# Side-chain replacements in a minibinder against RimI

Target, the ribosomal protein S18 acetylase RimI from Eubacteriales: MDKEQMIIRRAMQNDARQIAEIIVEDWKNAYRGIIDDDFLDSMSVEERYQRELQRYQIYKVAAVNEKIMGLTWNEIDDNDDSDCEIIALYVKYEERKSGIGRGLFLDSVEEFKSQGKKRMIIWCLKENYEARKFYEKMGGLEYKYGTHKWGDRDYDMVSYIYNLNEL

Starting design, a 74-residue minibinder: MIELIKEMLESGIPGRLRQFARVFLSRMEELEREIREAEESGDEERAEKLRRQLEIAEEIFVEDVANGLEESSY

Co-folded model of the target and the binder:
């Protein structure tokens, strides 16, 4: 993949369809075997597009010209345990080995540091071993556990904590 | 719903929810402006389409807040 001219910027309205496509494709491929097949098969790009059209401003995107390669959703928080969170990080499924995820992660870290944040948390599926390996490689320490419901089933979740001053 | 979100922001809600609420407030205010513009120009089809988008935005906001802004990463 040619990444010359790749930039990370705030999402725009015209990005919403590609954002939806990335998310649905990542779920259907990366979560196959973890999340229930009926739930994954029910996911629709058109339905997700309608959702993202309303909330696209929450994202930053990694873009090459008009092509979206990945996205993040960053939030600040005043929690006792952490003061910021990467709520979502998606990379276009076929581009996952190309360094886009690291680029997006590091962009989020720099943004949080510029805002004076100190402790970042990230949650992922406990059975998503690829994501866990990535977050550990980025310096995360396994922290809290939880569950989240998609469809009619609860799924185990794990978090990673980062001391931003040590990154 | 705009007024409800403004009251939530003024009354002190969790920080994580505050930033999310501001995004939807901005989206909904934009839609309201566009609806008024379409009505003033007599473009009834555009106005109706925009009203449906505002309804969707309100539904998504409620749903996302109820789910605690949870997502899976990577």
């Amino acid at each position: 993949m040619d990444k010359e001219q790749m930039i990370i910027r705030r999402a725009m309205q015209n990005d919403a369809r590609q954002i939806a496509e990335i998310i649905v494709e990542d779920w259907k491929n990366a979560y196959r075997g973890i999340i229930d097949d009926d739930f994954l098969d029910s996911m629709s790009v058109e339905e997700r597009y309608q959702r993202e059209l309303q909330r696209y401003q929450i994202y930053k995107v990694a873009a090459v010209n008009e092509k979206i390669m990945g996205l993040t959703w960053n939030e600040i928080d005043d929690n006792d345990d952490s003061d910021c969170e990467i709520i979502a990080l998606y990379v276009k499924y076929e581009e996952r080995k190309s360094g886009i995820g690291r680029g997006l992660f590091l962009d989020s870290v720099e943004e949080f540091k510029s805002q004076g944040k100190k402790r970042m948390i990230i949650w992922c599926l406990k059975e998503n071993y690829e994501a866990r390996k990535f977050y550990e490689k980025m310096g995360g320490l396994e922290y809290k556990y939880g569950t989240h419901k998609w469809g009619d089933r609860d799924y185990d979740m794990v978090s990673y904590i980062y001391n931003l001053n040590e990154l | 719903m705009i007024e409800l979100i403004k009251e939530m922001l003024e009354s002190g809600i969790p920080g994580r929810l505050r930033q999310f609420a501001r995004v939807f407030l901005s989206r909904m205010e934009e839609l309201e402006r566009e609806i008024r513009e379409a009505e003033e120009s007599g473009d009834e089809e555009r106005a109706e389409k925009l009203r449906r988008q505002l309804e969707i935005a309100e539904e998504i906001f409620v749903e996302d807040v109820a789910n605690g802004l949870e997502e899976s990463s990577y």

The site had two parts. Binder helices 2 and 3 lay against the target's helical residues R51, Q54, R55, Q57 and I58, and reached its strand residues W73, I76 and E85. The binder's C-terminal loop, L69 to Y74, ran along target residues I87 to Y90, among the target aromatics Y31, F134, Y135 and W150.

All structures and effects on binding described here were computed, not measured. Each variant was built on and compared with the current lead, initially the starting design.

## R27L

Leucine at binder position 27, in helix 2, scored far below the starting design. Arginine had rested against target Q54 and hydrogen-bonded to it, whereas the variant could not be placed reliably on the target. Leucine is shorter and has no side-chain donor, so losing that bond is a plausible cause. R27 stayed.

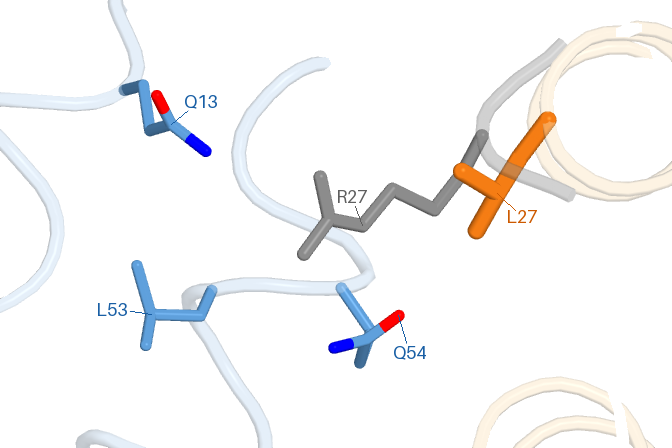
R27L beside target Q13, L53 and Q54, with the old side chain gray, the new one orange and target residues blue. In every panel, a dashed line is a polar contact in that particular model; only those that persist from model to model count as bonds in the text.

## E63D

Shortening binder E63, in helix 3, left predicted binding about the same. Aspartate kept the salt bridge to target R51, apparently reaching it well enough with one less methylene. The current lead kept glutamate.

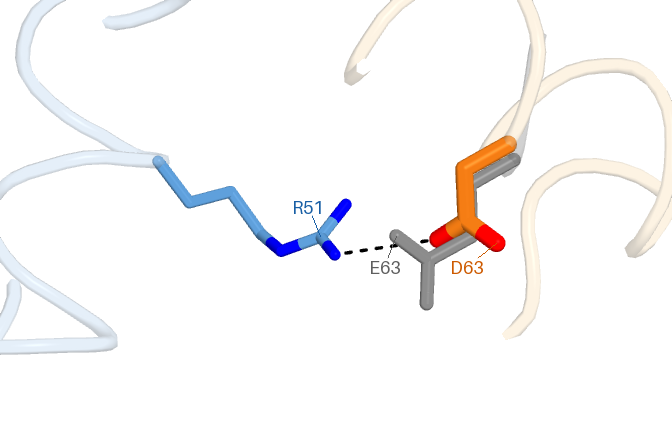
E63D with target R51.

## E63R

Reversing the charge at the same position also scored level with the starting design. Arginine put a positive charge near target R51 but paired with target E47. Meanwhile, binder E71 picked up a bridge to R51, and binder V23 met target R55. These gains may have offset the lost pairing. The replacement was not kept.

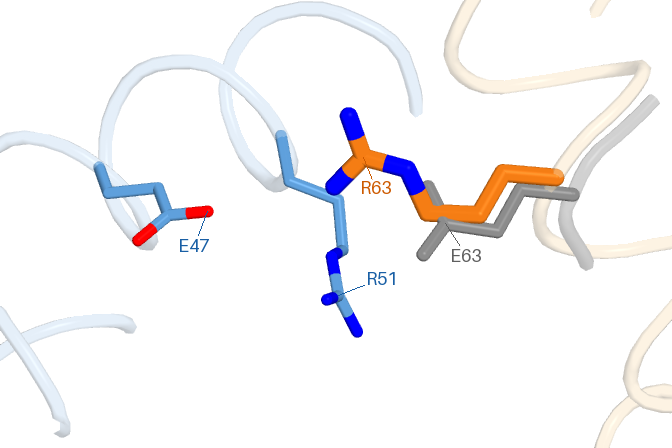
E63R with target E47 and R51.

## A57N+Y74E

Together, A57N in helix 3 and Y74E at the binder's C terminus underperformed badly in silico. A57 had sat against target Q54, and the Y74 ring among target L89, A131, F134 and Y135. The variant gave no trustworthy model of the complex. A carboxylate would probably be costly in that nonpolar pocket, and asparagine might crowd Q54, but neither replacement was tested alone. Both were dropped.

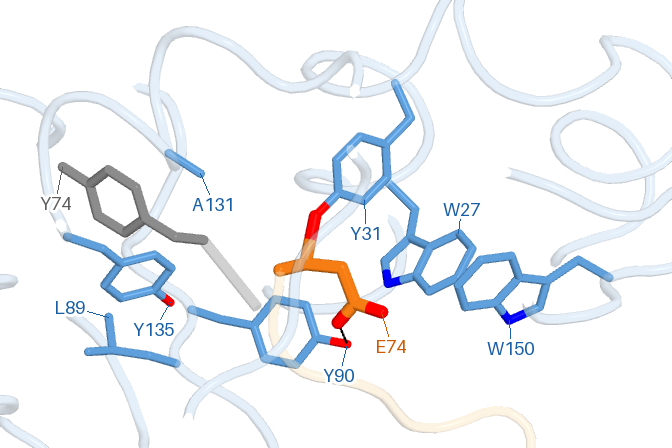
Y74E amid target residues including L89, A131 and Y135.

## E70R

With E70R in its terminal loop, the binder was predicted to bind more tightly. Glutamate had touched only target H148. Arginine kept that contact, lay against target W123 and formed a salt bridge with target E85, while binder S73 gained a hydrogen bond to target Y135. Added packing, or removing a negative charge near E85, could explain the gain. This became the current lead.

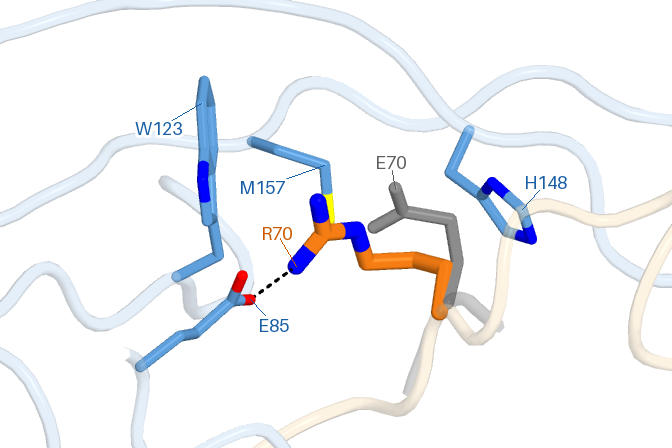
E70R with target E85, W123, H148 and M157.

## S72P

The loop replacement S72P scored above the current lead and was carried forward. Serine had contacted target W27, Y31 and W150, with hydrogen bonds to Y31 and, through its backbone, target Y90. Proline gave up those bonds, kept the aromatic contacts and added target L125. Binder R70 also reached target W150 and M157, and the binder G15 backbone bonded to target D78. A nonpolar ring likely suits these aromatic surroundings and may stiffen the loop.

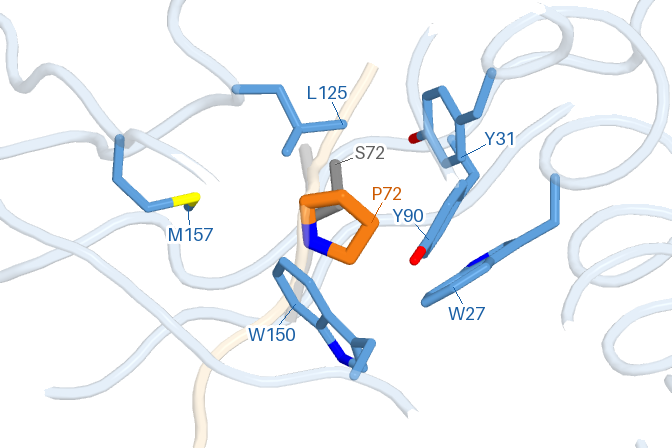
S72P among target residues including W27, Y31, L125 and W150.

## G15P+I60V

Combining G15P in helix 2 with I60V in helix 3 outperformed the current lead in silico. Proline exchanged glycine's backbone hydrogen bond to target D78 for packing against target I76, D77 and D78. Valine touched target R51 as isoleucine had, and binder I56 gained contact with target Q50. Binder R16 lost a backbone hydrogen bond to D77, and binder R18 a salt bridge to D78.

The new packing may have outweighed the polar losses, though the credit cannot be assigned to either replacement. Both were kept.

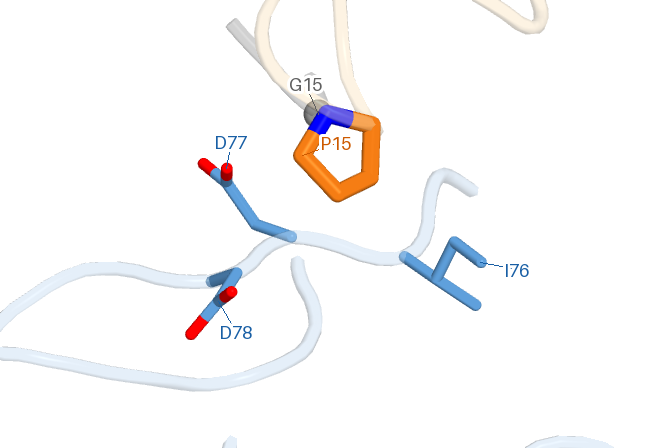
G15P with target I76, D77 and D78.

## R16K

Lysine in place of binder R16, in helix 2, made no appreciable difference to predicted binding. It preserved the salt bridge to target E85, the backbone bond to target I76 and the contact with target D77, while adding contacts with target E75 and I87. Either long cation seemed adequate, and R16 remained.

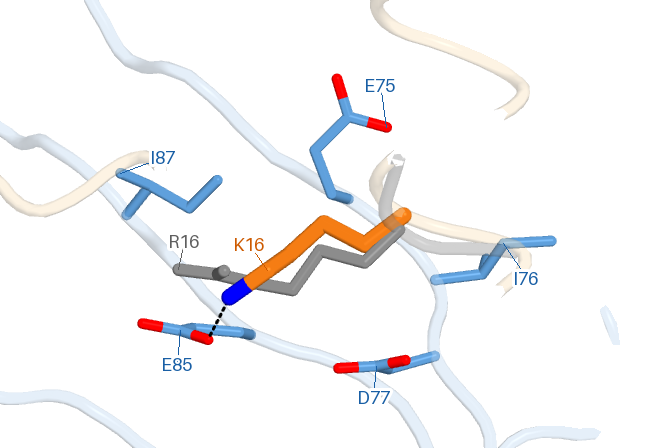
R16K with target E75, I76, D77, E85 and I87.

## V60E

The helix 3 variant V60E was predicted to bind more weakly. Glutamate still leaned on target R51 and even formed a salt bridge with it, while binder Q19 gained hydrogen bonds to target N74 and E75. However, binder P15 and F24 lost their packing against target I76 and R55, respectively, and binder Q53 lost its hydrogen bond to target Q54. Perhaps the new bridge did not repay the cost of stripping water from a carboxylate. Valine stayed.

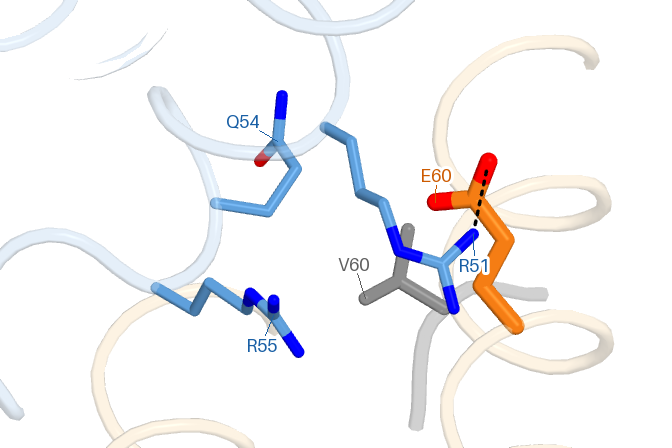
V60E with target R51, Q54 and R55.

## E71P

Proline at binder loop position 71 scored far below the current lead and was discarded. Glutamate had bridged to target R48 and R55 and hydrogen-bonded to target Y90. Proline retained only packing against target W73 and I87. Its neighbours slipped too: binder P72 left target L125, and binder S73 and Y74 lost hydrogen bonds to target L89 and Y31, respectively. Both the missing charge and a distorted loop probably contributed.

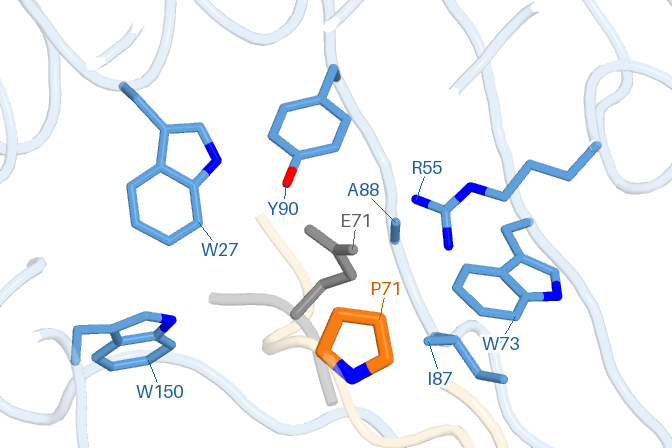
E71P with nearby target residues including R55, W73, I87 and Y90.

## L69K+R70P

The loop pair L69K+R70P was predicted to bind much more weakly. Binder L69 had rested on target W73, whereas lysine lay against target H148. Proline at 70 touched target I87, forfeiting arginine's bridge to target E85 and its packing against target W123, H148 and M157. Binder E71 also lost contact with W73 and I87. New hydrogen bonds elsewhere evidently did not compensate, but either replacement could have driven the loss. Neither was kept.

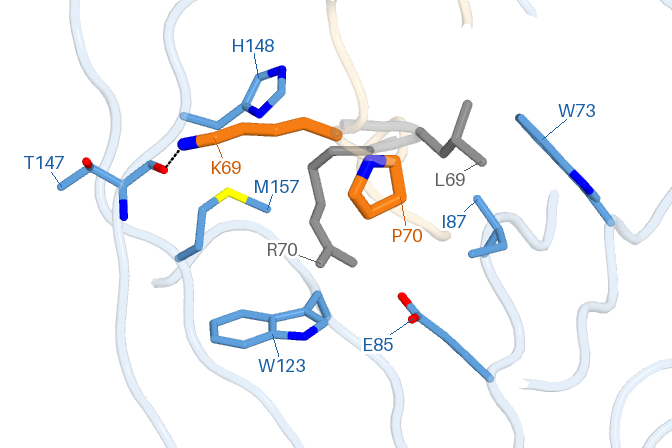
L69K+R70P with target residues including W73, E85, W123 and H148.

## S73N

Asparagine at binder loop position 73 performed on a par with the current lead in silico. Serine had hydrogen-bonded to target Y135 and the target L89 backbone. Asparagine kept these bonds, added others to the backbone of target I86, I87 and W123, and touched target A88 and C124. The contacts do not explain why this richer network brought no gain. S73 was retained.

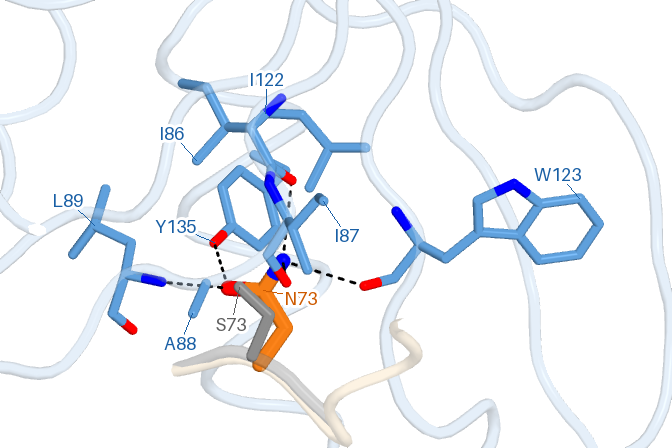
S73N with target residues including I86, I87, L89, W123 and Y135.

## R70M

R70M, also in the loop, scored about the same as the current lead. Methionine lost the salt bridge to target E85 but packed against target W123, H148, W150 and M157. This suggests that arginine's earlier advantage over glutamate did not require the bridge, and that a long side chain without negative charge could suffice. Arginine stayed.

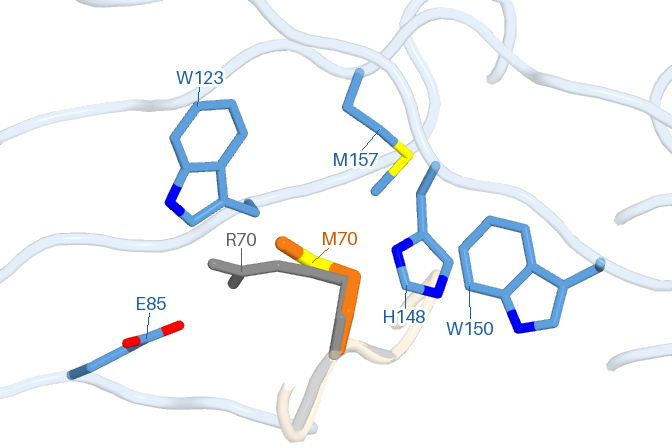
R70M with target E85, W123, H148, W150 and M157.

## S26Y

Predicted binding was essentially unchanged by S26Y in helix 2. The binder's serine had only grazed target Q57, and tyrosine settled against it. Covering a polar residue at the rim probably offered little, and the replacement was not adopted.

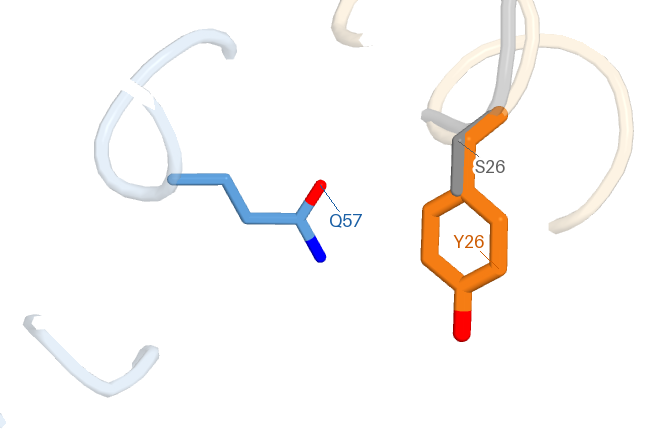
S26Y with target Q57.

## F24M

Replacing binder F24, in helix 2, with methionine outperformed the current lead in silico. Phenylalanine had contacted target R55, while methionine reached both Q54 and R55. Binder Q19 gained hydrogen bonds to target E75 and the target N74 backbone, although binder P15 and F20 lost contact with target I76 and I58, respectively. A flexible chain may fit this surface better than a rigid ring. The same Q19 bonds had appeared with V60E, so they did not guarantee a gain. M24 was kept.

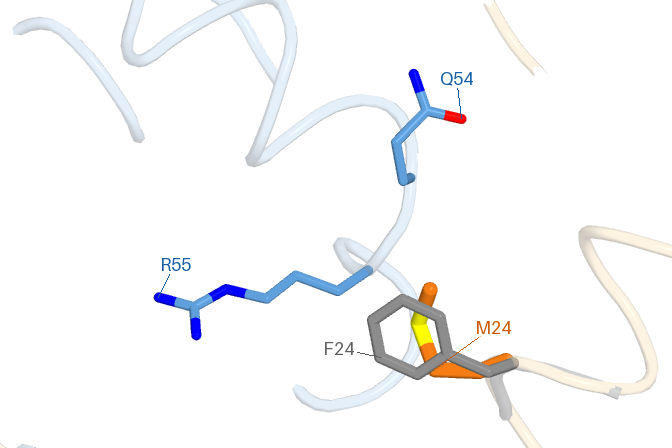
F24M with target Q54 and R55.

## The best design and what the predictions favor

The best design carried G15P+F24M+I60V+E70R+S72P. It scored far above the start, and its interface was modelled with confidence.

Its sequence: MIELIKEMLESGIPPRLRQFARVMLSRMEELEREIREAEESGDEERAEKLRRQLEIAEEVFVEDVANGLREPSY

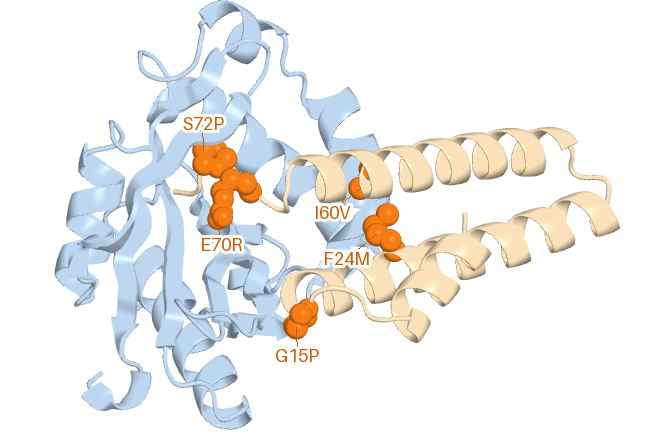
The whole final complex, with the target pale blue, the binder pale orange and side chains that differ from the start as orange spheres.

On the binder's helices, the predictions favor small or flexible nonpolar side chains, as in V23, M24, A57 and V60, against the target surface around R51, Q54 and R55. Polar partners surround them: binder R27 for target Q54, a cation at binder position 16 for target E85, and binder D64, never varied, for target R51 and R55. Binder P15 and V60 were favored as a pair.

In the binder's loop, they favor a long arginine or methionine at 70 against target W123 and H148, glutamate at 71 for target R55 and Y90, and proline at 72 among the aromatics. Serine or asparagine served at 73. Binder L69 and Y74 look worth preserving, though each was replaced only alongside another residue.

The predictions argue against leucine at binder position 27, glutamate at 60 and proline at 71, and against the pairs A57N+Y74E and L69K+R70P. Positions 26 and 63 tolerated the replacements tried without benefit. Across the site, predicted gains came with added packing in particular places, while an extra salt bridge or hydrogen bond was no assurance of one.